The starting design was a 64-residue minibinder set against a molybdopterin-binding protein from Longimicrobium, whose sequence here may represent a single domain.

Target: MLRYLVCAAALVFAAHAPVHAQAADTAAMLELVPLSGAPIRIGAAEWARLPRDTVQAADAGGANHGPIRGAYAGVAVRALLTRMGVPAGPAVRGEVLRFYVVAEASDGYRVIFSVAELDPGISDSSVIVADARDGQPLSAQEGPLRLMSTRDKRPGRWVRNLTRLSVHRTP

Starting binder: MNDPPREFDSLEELLEYKRRYIEALLRAASSPDVSARQKRRYLRLHDARIAYYFERFLERERRR

In silico complex, binder last:
């Protein structure tokens, strides 16, 4: 009875939502969760306007995956960190060295990157959220968004169907 | 093949890019492993990208 009443109350509350809330929100291409504050939903229109980078991926494949090769293009993770208010360059010091990013796929698969390894002033690393491979949309097996890191020698952190990036701090 | 330029030089080039992109999209959307949610994400990405390039083309033409 209590669970039913809570569900009914939630439905009634949602039915009274403002017209603006009903009309405005399309599904996000990517959700960004900063260390503090509200989640940021990057819609497709904003995504299309973000600066793009290209990285060259080459992996011969292995026992558990086929080869991955191509020019991947998309948005630099550093730019997404900036959108989330994560310090950059010389400011990546002290407490900021305790920050890490969780990259999450639609199926719940998760990997991590330290903020330090994502900063070009500390690590010679190129990490993007790709939306294209060789000028075409990503295949269904990868896309629509895939995290790509050219410094990784194996593709385990190249998260397929990426839906969320969140910033955390070690205890 | 490289990612397209930030601006296309002609409407013909932009329309050709649109045609090729939608063909690739249809191949991805036809995969049996693609959920309805993923198909919608692909469609939104395509629509927004093409709209962005048309707006940039129109802005460039106005400056001429």
């Amino acid at each position: 009875m209590l669970r039913y009443l809570v569900c009914a109350a939630a439905l009634v509350f949602a039915a009274h939502a403002p017209v603006h809330a009903q009309a405005a929100d399309t599904a996000a291409m990517l959700e960004l969760v900063p260390l503090s504050g509200a989640p940021i939903r990057i819609g497709a229109a904003e995504w299309a306007r973000l600066p793009r980078d290209t990285v060259q991926a080459a992996d011969a494949g292995g026992a558990n995956h086929g080869p991955i090769r191509g020019a991947y293009a998309g948005v630099a993770v550093r730019a997404l960190l900036t959108r989330m208010g994560v310090p950059a360059g010389p400011a990546v010091r002290g407490e900021v060295l305790r920050f890490y990013v969780v990259a999450e796929a639609s199926d719940g698969y998760r990997v991590i990157f330290s903020v330090a390894e994502l900063d070009p002033g500390i690590s010679d690393s190129s990490v993007i959220v790709a939306d294209a491979r060789d000028g075409q949309p990503l295949s269904a097996q990868e896309g629509p968004l895939r995290l790509m890191s050219t410094r990784d020698k194996r593709p385990g952190r190249w998260v397929r169907n990426l839906t969320r990036l969140s910033v955390h701090r070690t205890p | 093949m490289n990612d397209p330029p930030r601006e296309f030089d002609s409407l013909e080039e932009l329309l050709e890019y649109k045609r090729r992109y939608i063909e690739a999209l249809l191949r991805a959307a036809s995969s049996p492993d693609v959920s309805a949610r993923q198909k919608r994400r692909y469609l939104r990405l395509h629509d927004a990208r093409i709209a962005y390039y048309f707006e940039r083309f129109l802005e460039r033409e106005r400056r001429r």

The binder sat mainly on its second helix. Its Arg41 hydrogen-bonded to the target's Asn161 and the backbone of Met29 and Leu162, while its Tyr42 lay against the target loop running from Leu138 to Pro144. The binder's first helix rested on target Gln136 and Pro137, and its Asp3 paired with target Arg52. All structures and changes in binding were computed, not measured.

The first mutant combined R37K and A48S in the second helix, where Arg37 had grazed target Thr163 and Ala48 had rested on target Ala44. Predicted binding dropped sharply, and no reliable pose emerged. These light contacts did little to explain so large a loss.

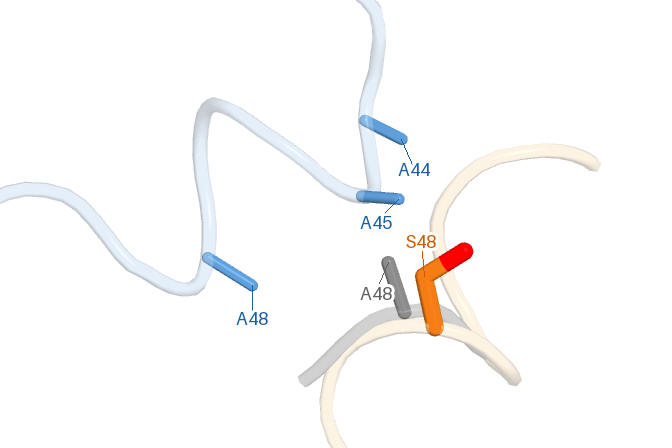
A48S overlaid on the earlier pose near target Ala44, Ala45 and Ala48, with the old side chain gray, the new one orange and target residues blue. In every panel, a dashed line is a polar contact in that particular model; the description keeps to bonds found in a majority of the models.

M1I, Y17H and A28E altered a free N-terminal residue and two first-helix residues that brushed target Gly135 (Tyr17) and Leu138 and Ala140 (Ala28). They made the binder bind worse in the prediction. Ile1 reached target Thr54, and Glu28 met Ser139 and the Ala140 backbone, but the binder's Val34, Tyr42 and Tyr52 each lost packing, which may have outweighed the gains.

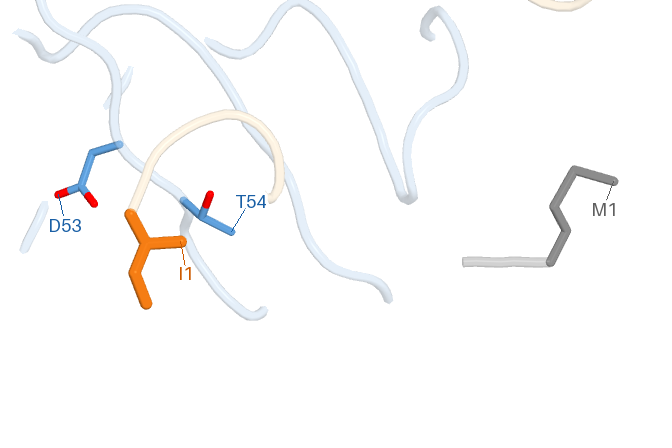
M1I near target Asp53 and Thr54, with the old binder overlaid on the new pose.

R41H and Y42D replaced the two central residues, which both held the target's backbone and flanked its Pro144. With these installed, the binder was predicted to be far inferior and could not be placed with confidence. Histidine probably lacked arginine's reach, and aspartate put a charge where a ring had covered nonpolar surface.

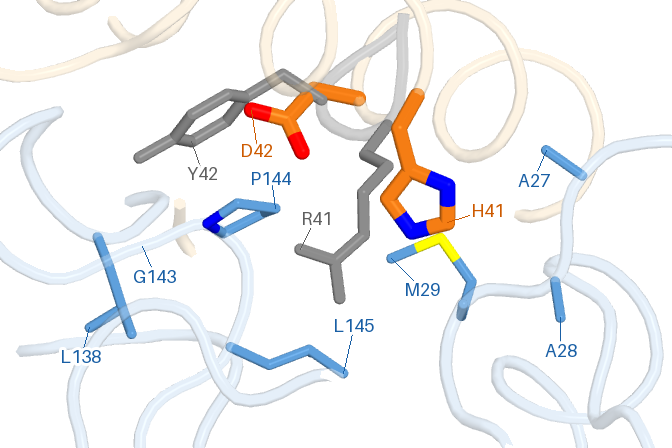
R41H and Y42D overlaid on the earlier pose near target Met29, Leu138 and Pro144.

R49Y and Y52W changed the binder's Arg49, salt-bridged to target Asp131 though close to target Arg52, and its Tyr52, which lay against target Arg49. Relative to the best design so far, this mutant was expected to bind much worse, and its pose was uncertain. Loss of the charge pair or the added bulk could have been responsible.

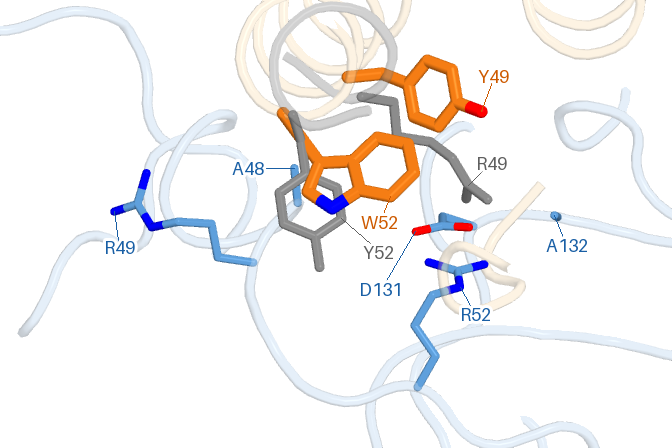
R49Y and Y52W overlaid on the earlier pose near target Arg49, Arg52 and Asp131.

D3E, A28G and Y42V affected the salt bridge to target Arg52 and two residues facing target Leu138. Computed binding fell steeply, leaving no dependable pose. Valine could not supply tyrosine's side-chain hydrogen bonds, and glycine may have loosened the first helix.

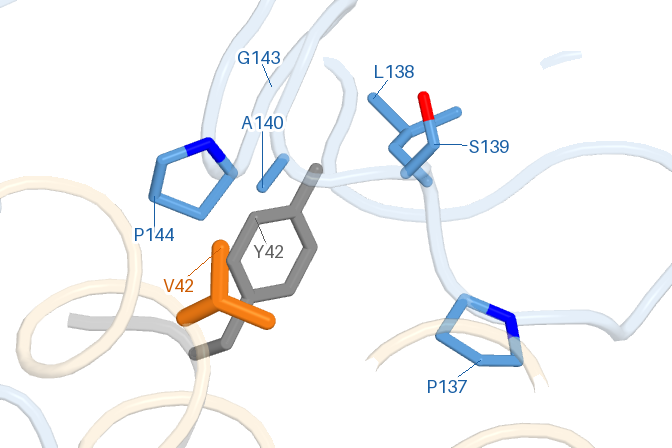
Y42V beside the target loop from Pro137 to Pro144.

R41H, R49G and Y52R replaced second-helix residues that engaged target Met29, Asp131 and Arg49, respectively. The model marked this mutant as a much weaker binder and found no convincing placement. It had given up both interface arginines and put a positive charge near target Arg49, any of which could have hurt.

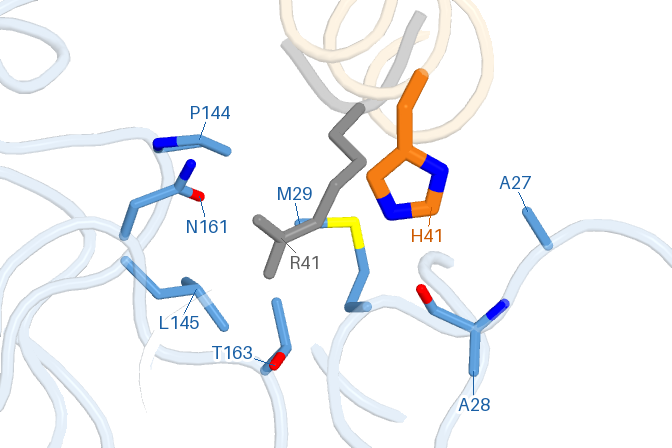
R41H overlaid on the earlier pose near target Met29, Pro144 and Asn161.

Y21N and R41Y exchanged the ring on target Pro137 and the arginine bonded to target Met29, Asn161 and Leu162. The resulting binder was predicted to be greatly inferior, without a trustworthy pose. A rigid tyrosine probably could not reproduce arginine's spread of hydrogen bonds.

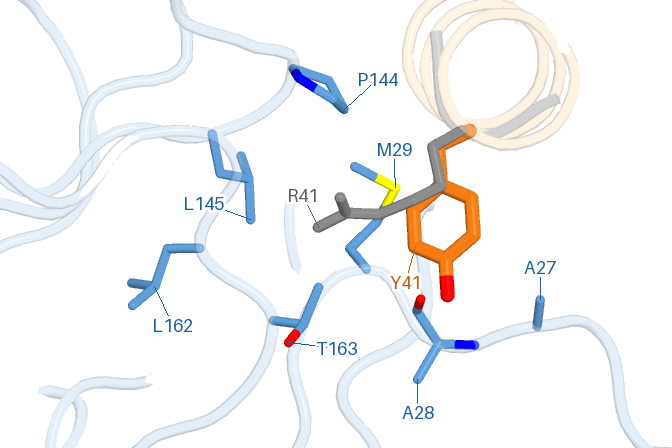
R41Y overlaid on the earlier pose near target Met29, Pro144 and Leu162.

A28I and S30A lay in the first helix, where Ala28 skimmed target Leu138 and Ala140 and Ser30 had no lasting contact. Compared with the starting design, this mutant was expected to bind far better, and it became the best design so far. Ile28 only brushed target Pro137 and Leu138, but the binder's Tyr42 now also packed against Pro137. The larger nonpolar side chain may have settled this patch, or alanine may have steadied the helix.

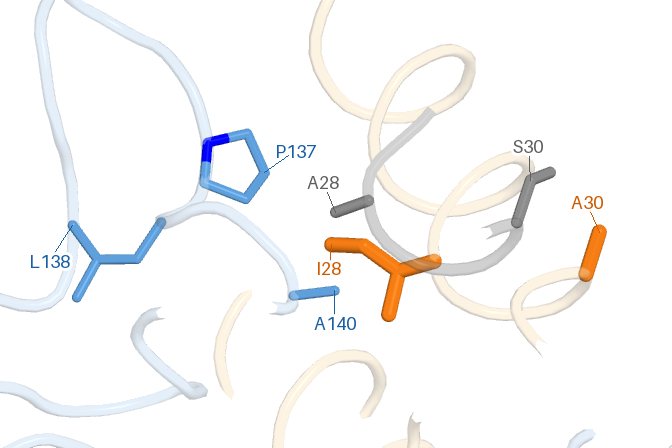
A28I and S30A with target Pro137, Leu138 and Ala140.

On that background, V34W, Y42W and R49W put tryptophans where the binder had met target Ala140, the Pro137 to Pro144 loop and Asp131. Predicted binding dropped heavily, and no pose was well supported. The large rings probably fitted poorly, and the Asp131 salt bridge could no longer form.

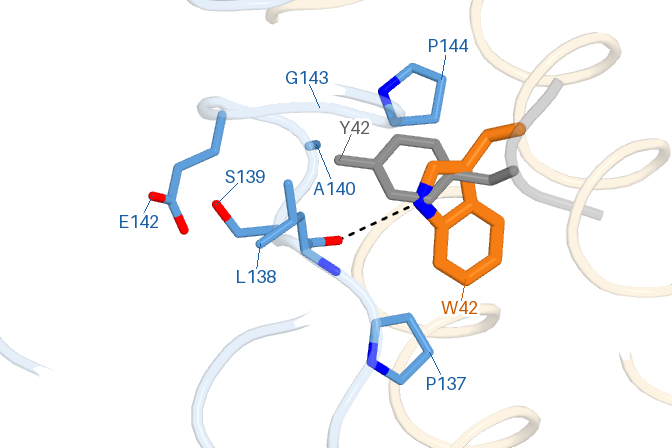
Y42W beside target Pro137, Leu138, Gly143 and Pro144.

L25I and K39H changed a leucine at the edge of target Pro137 and a lysine with no stable target contact. They made the binder bind much worse in the model, with no settled pose. The contacts offered little explanation, though both new residues favor helices less than those they replaced.

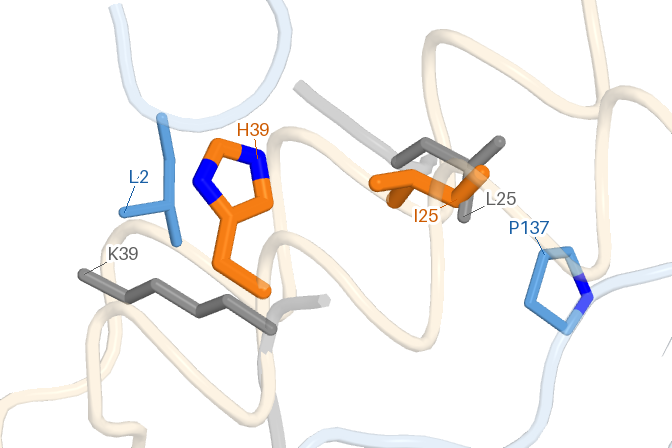
L25I and K39H overlaid on the earlier pose, with target Leu2 and Pro137.

D3Y, A36Q and E55P replaced Asp3, now only grazing target Arg52 and Thr54, the noncontacting Ala36, and Glu55, now salt-bridged to target Arg49. With them in place, the binder was computed to be far inferior. The pose moved and the salt bridge vanished, although the binder's Gln38 gained a hydrogen bond to target Asn161. Proline probably also disrupted the second helix.

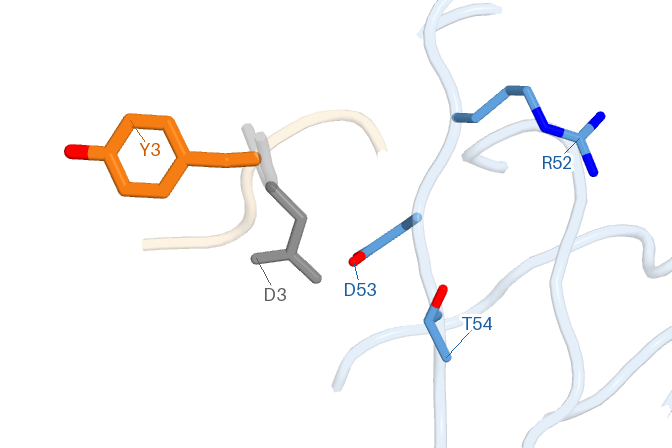
D3Y near target Arg52, Asp53 and Thr54.

R40N, L43I and R44K altered second-helix residues of which only Arg44 touched the target, lightly, at Ala27 and Ala44. Against the best design so far, this mutant was expected to bind much worse. Lys44 kept those light contacts, but the binder shifted and its Tyr42 lost the hydrogen bond to the target's Gly143 backbone. Asparagine and isoleucine may have weakened the helix supporting it.

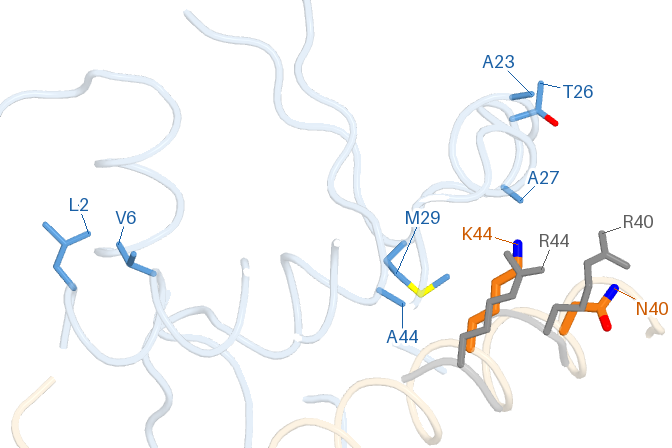
R44K and R40N near target Thr26, Ala27 and Ala44.

R41F and Y42L made nonpolar the pair that hydrogen-bonded to the target backbone on either side of Pro144. Modelled binding dropped. In a shifted pose, Phe41 packed against target Met29, Ala44, Pro144 and Leu145, while Leu42 retained only Pro144. Nonpolar contact apparently did not make up for the lost hydrogen bonds.

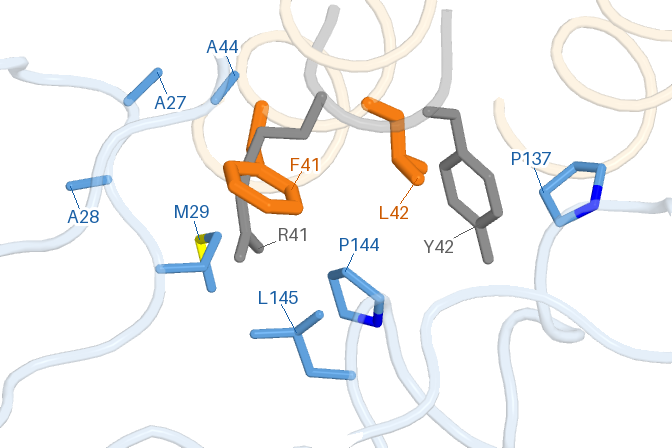
R41F and Y42L among target Met29, Ala44, Pro144 and Leu145.

P5H and Y52F changed a loop proline with no persistent target contact and the tyrosine resting on target Arg49. They made the binder bind better in the prediction and were carried forward. His5 hydrogen-bonded to the backbone of target Arg49 and Leu50 and lay against Arg49 and Arg52. Phe52 preserved the ring contact, and the binder's Arg49 gained packing on target Ala48. The new loop contacts were a plausible cause, although neither substitution was tested alone.

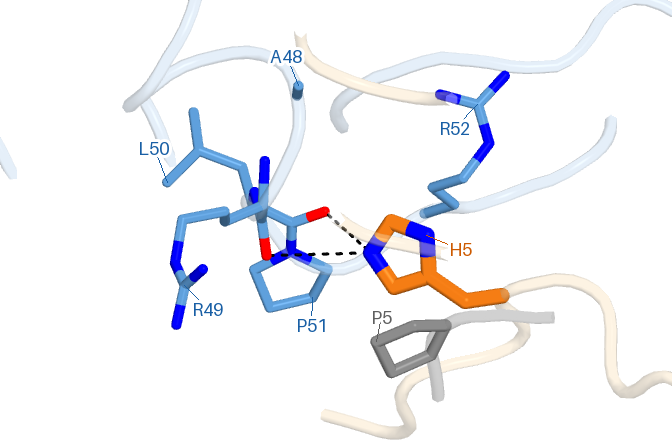
P5H beside the target segment from Ala48 to Arg52.

Y21T and A48T replaced Tyr21, which now covered target Gly135 to Pro137 and bonded to the Gly135 backbone, and Ala48, which sat on target Ala44. This mutant was predicted to be a roughly equivalent binder and was not retained. Thr21 kept only Pro137 and the binder's Glu55 lost its salt bridge, but Thr48 added target Ala45, and the binder's Leu45 and Phe52 gained packing. Gains and losses seemed to cancel.

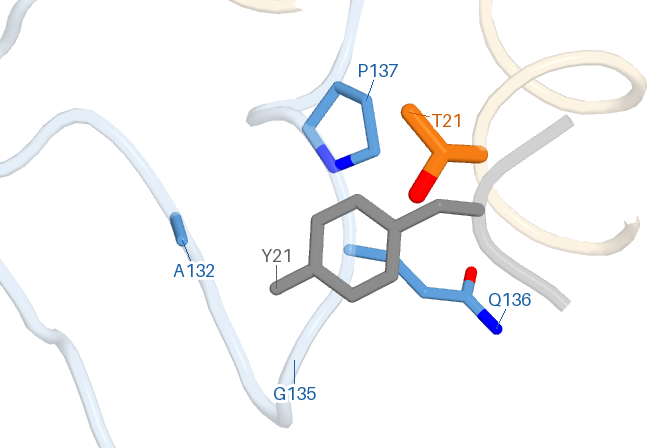
Y21T near target Gly135, Gln136 and Pro137.

P4G, I22L and A29L changed a proline lying against target Arg52 and two first-helix residues without stable target contacts. Relative to the best design so far, this mutant was expected to bind better, and it was kept. Gly4 hardly touched Arg52, but the binder's Asp3 now packed on target Pro51 and formed a backbone-to-backbone hydrogen bond with Arg52. The binder's Ile28 settled onto target Pro137 as Leu25 left it, and His5 released target Arg49. Glycine may have let the loop realign, while the leucines could have acted through the fold.

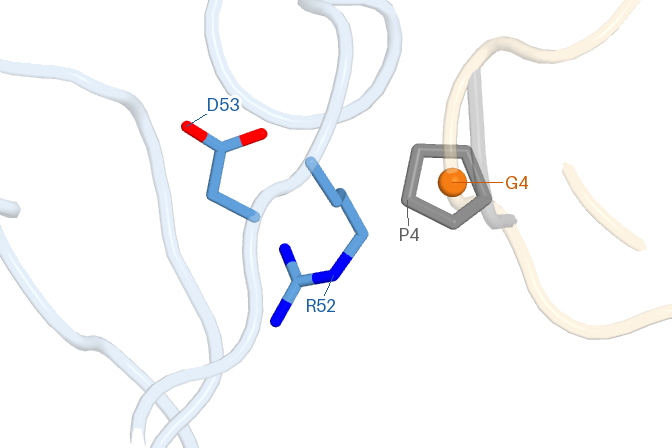
P4G near target Arg52 and Asp53.

The best design overall therefore carried P4G, P5H, I22L, A28I, A29L, S30A and Y52F. It had a confidently modelled interface and was predicted to bind far better than the start.

Final binder: MNDGHREFDSLEELLEYKRRYLEALLRILASPDVSARQKRRYLRLHDARIAFYFERFLERERRR

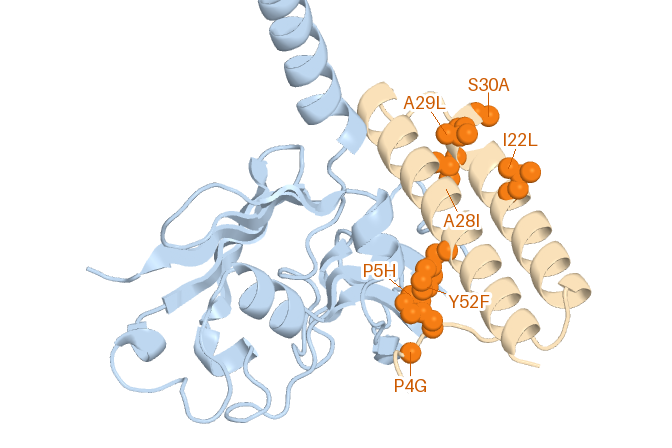
The final complex, with the target pale blue, the binder pale orange and side chains that differ from the start as orange spheres.

The predictions favored a binder with arginine at position 41 to reach the target's Met29 and Leu162 backbone, tyrosine at 42 to cover and hydrogen-bond the Pro137 to Pro144 loop, and arginine at 49 opposite Asp131. Every mutant altering these was predicted to bind worse, though each carried more than one substitution. Around this core, the favored designs had isoleucine at 28 by target Pro137, phenylalanine at 52 and glutamate at 55 against target Arg49, and a flexible N-terminal loop whose Asp3 and His5 engaged target Leu50 to Arg52. Binder positions 21 and 48 tolerated threonine together. The predictions argued against shortened, bulkier or purely nonpolar replacements in the core, and against residues that suit helices poorly, even at positions away from the target.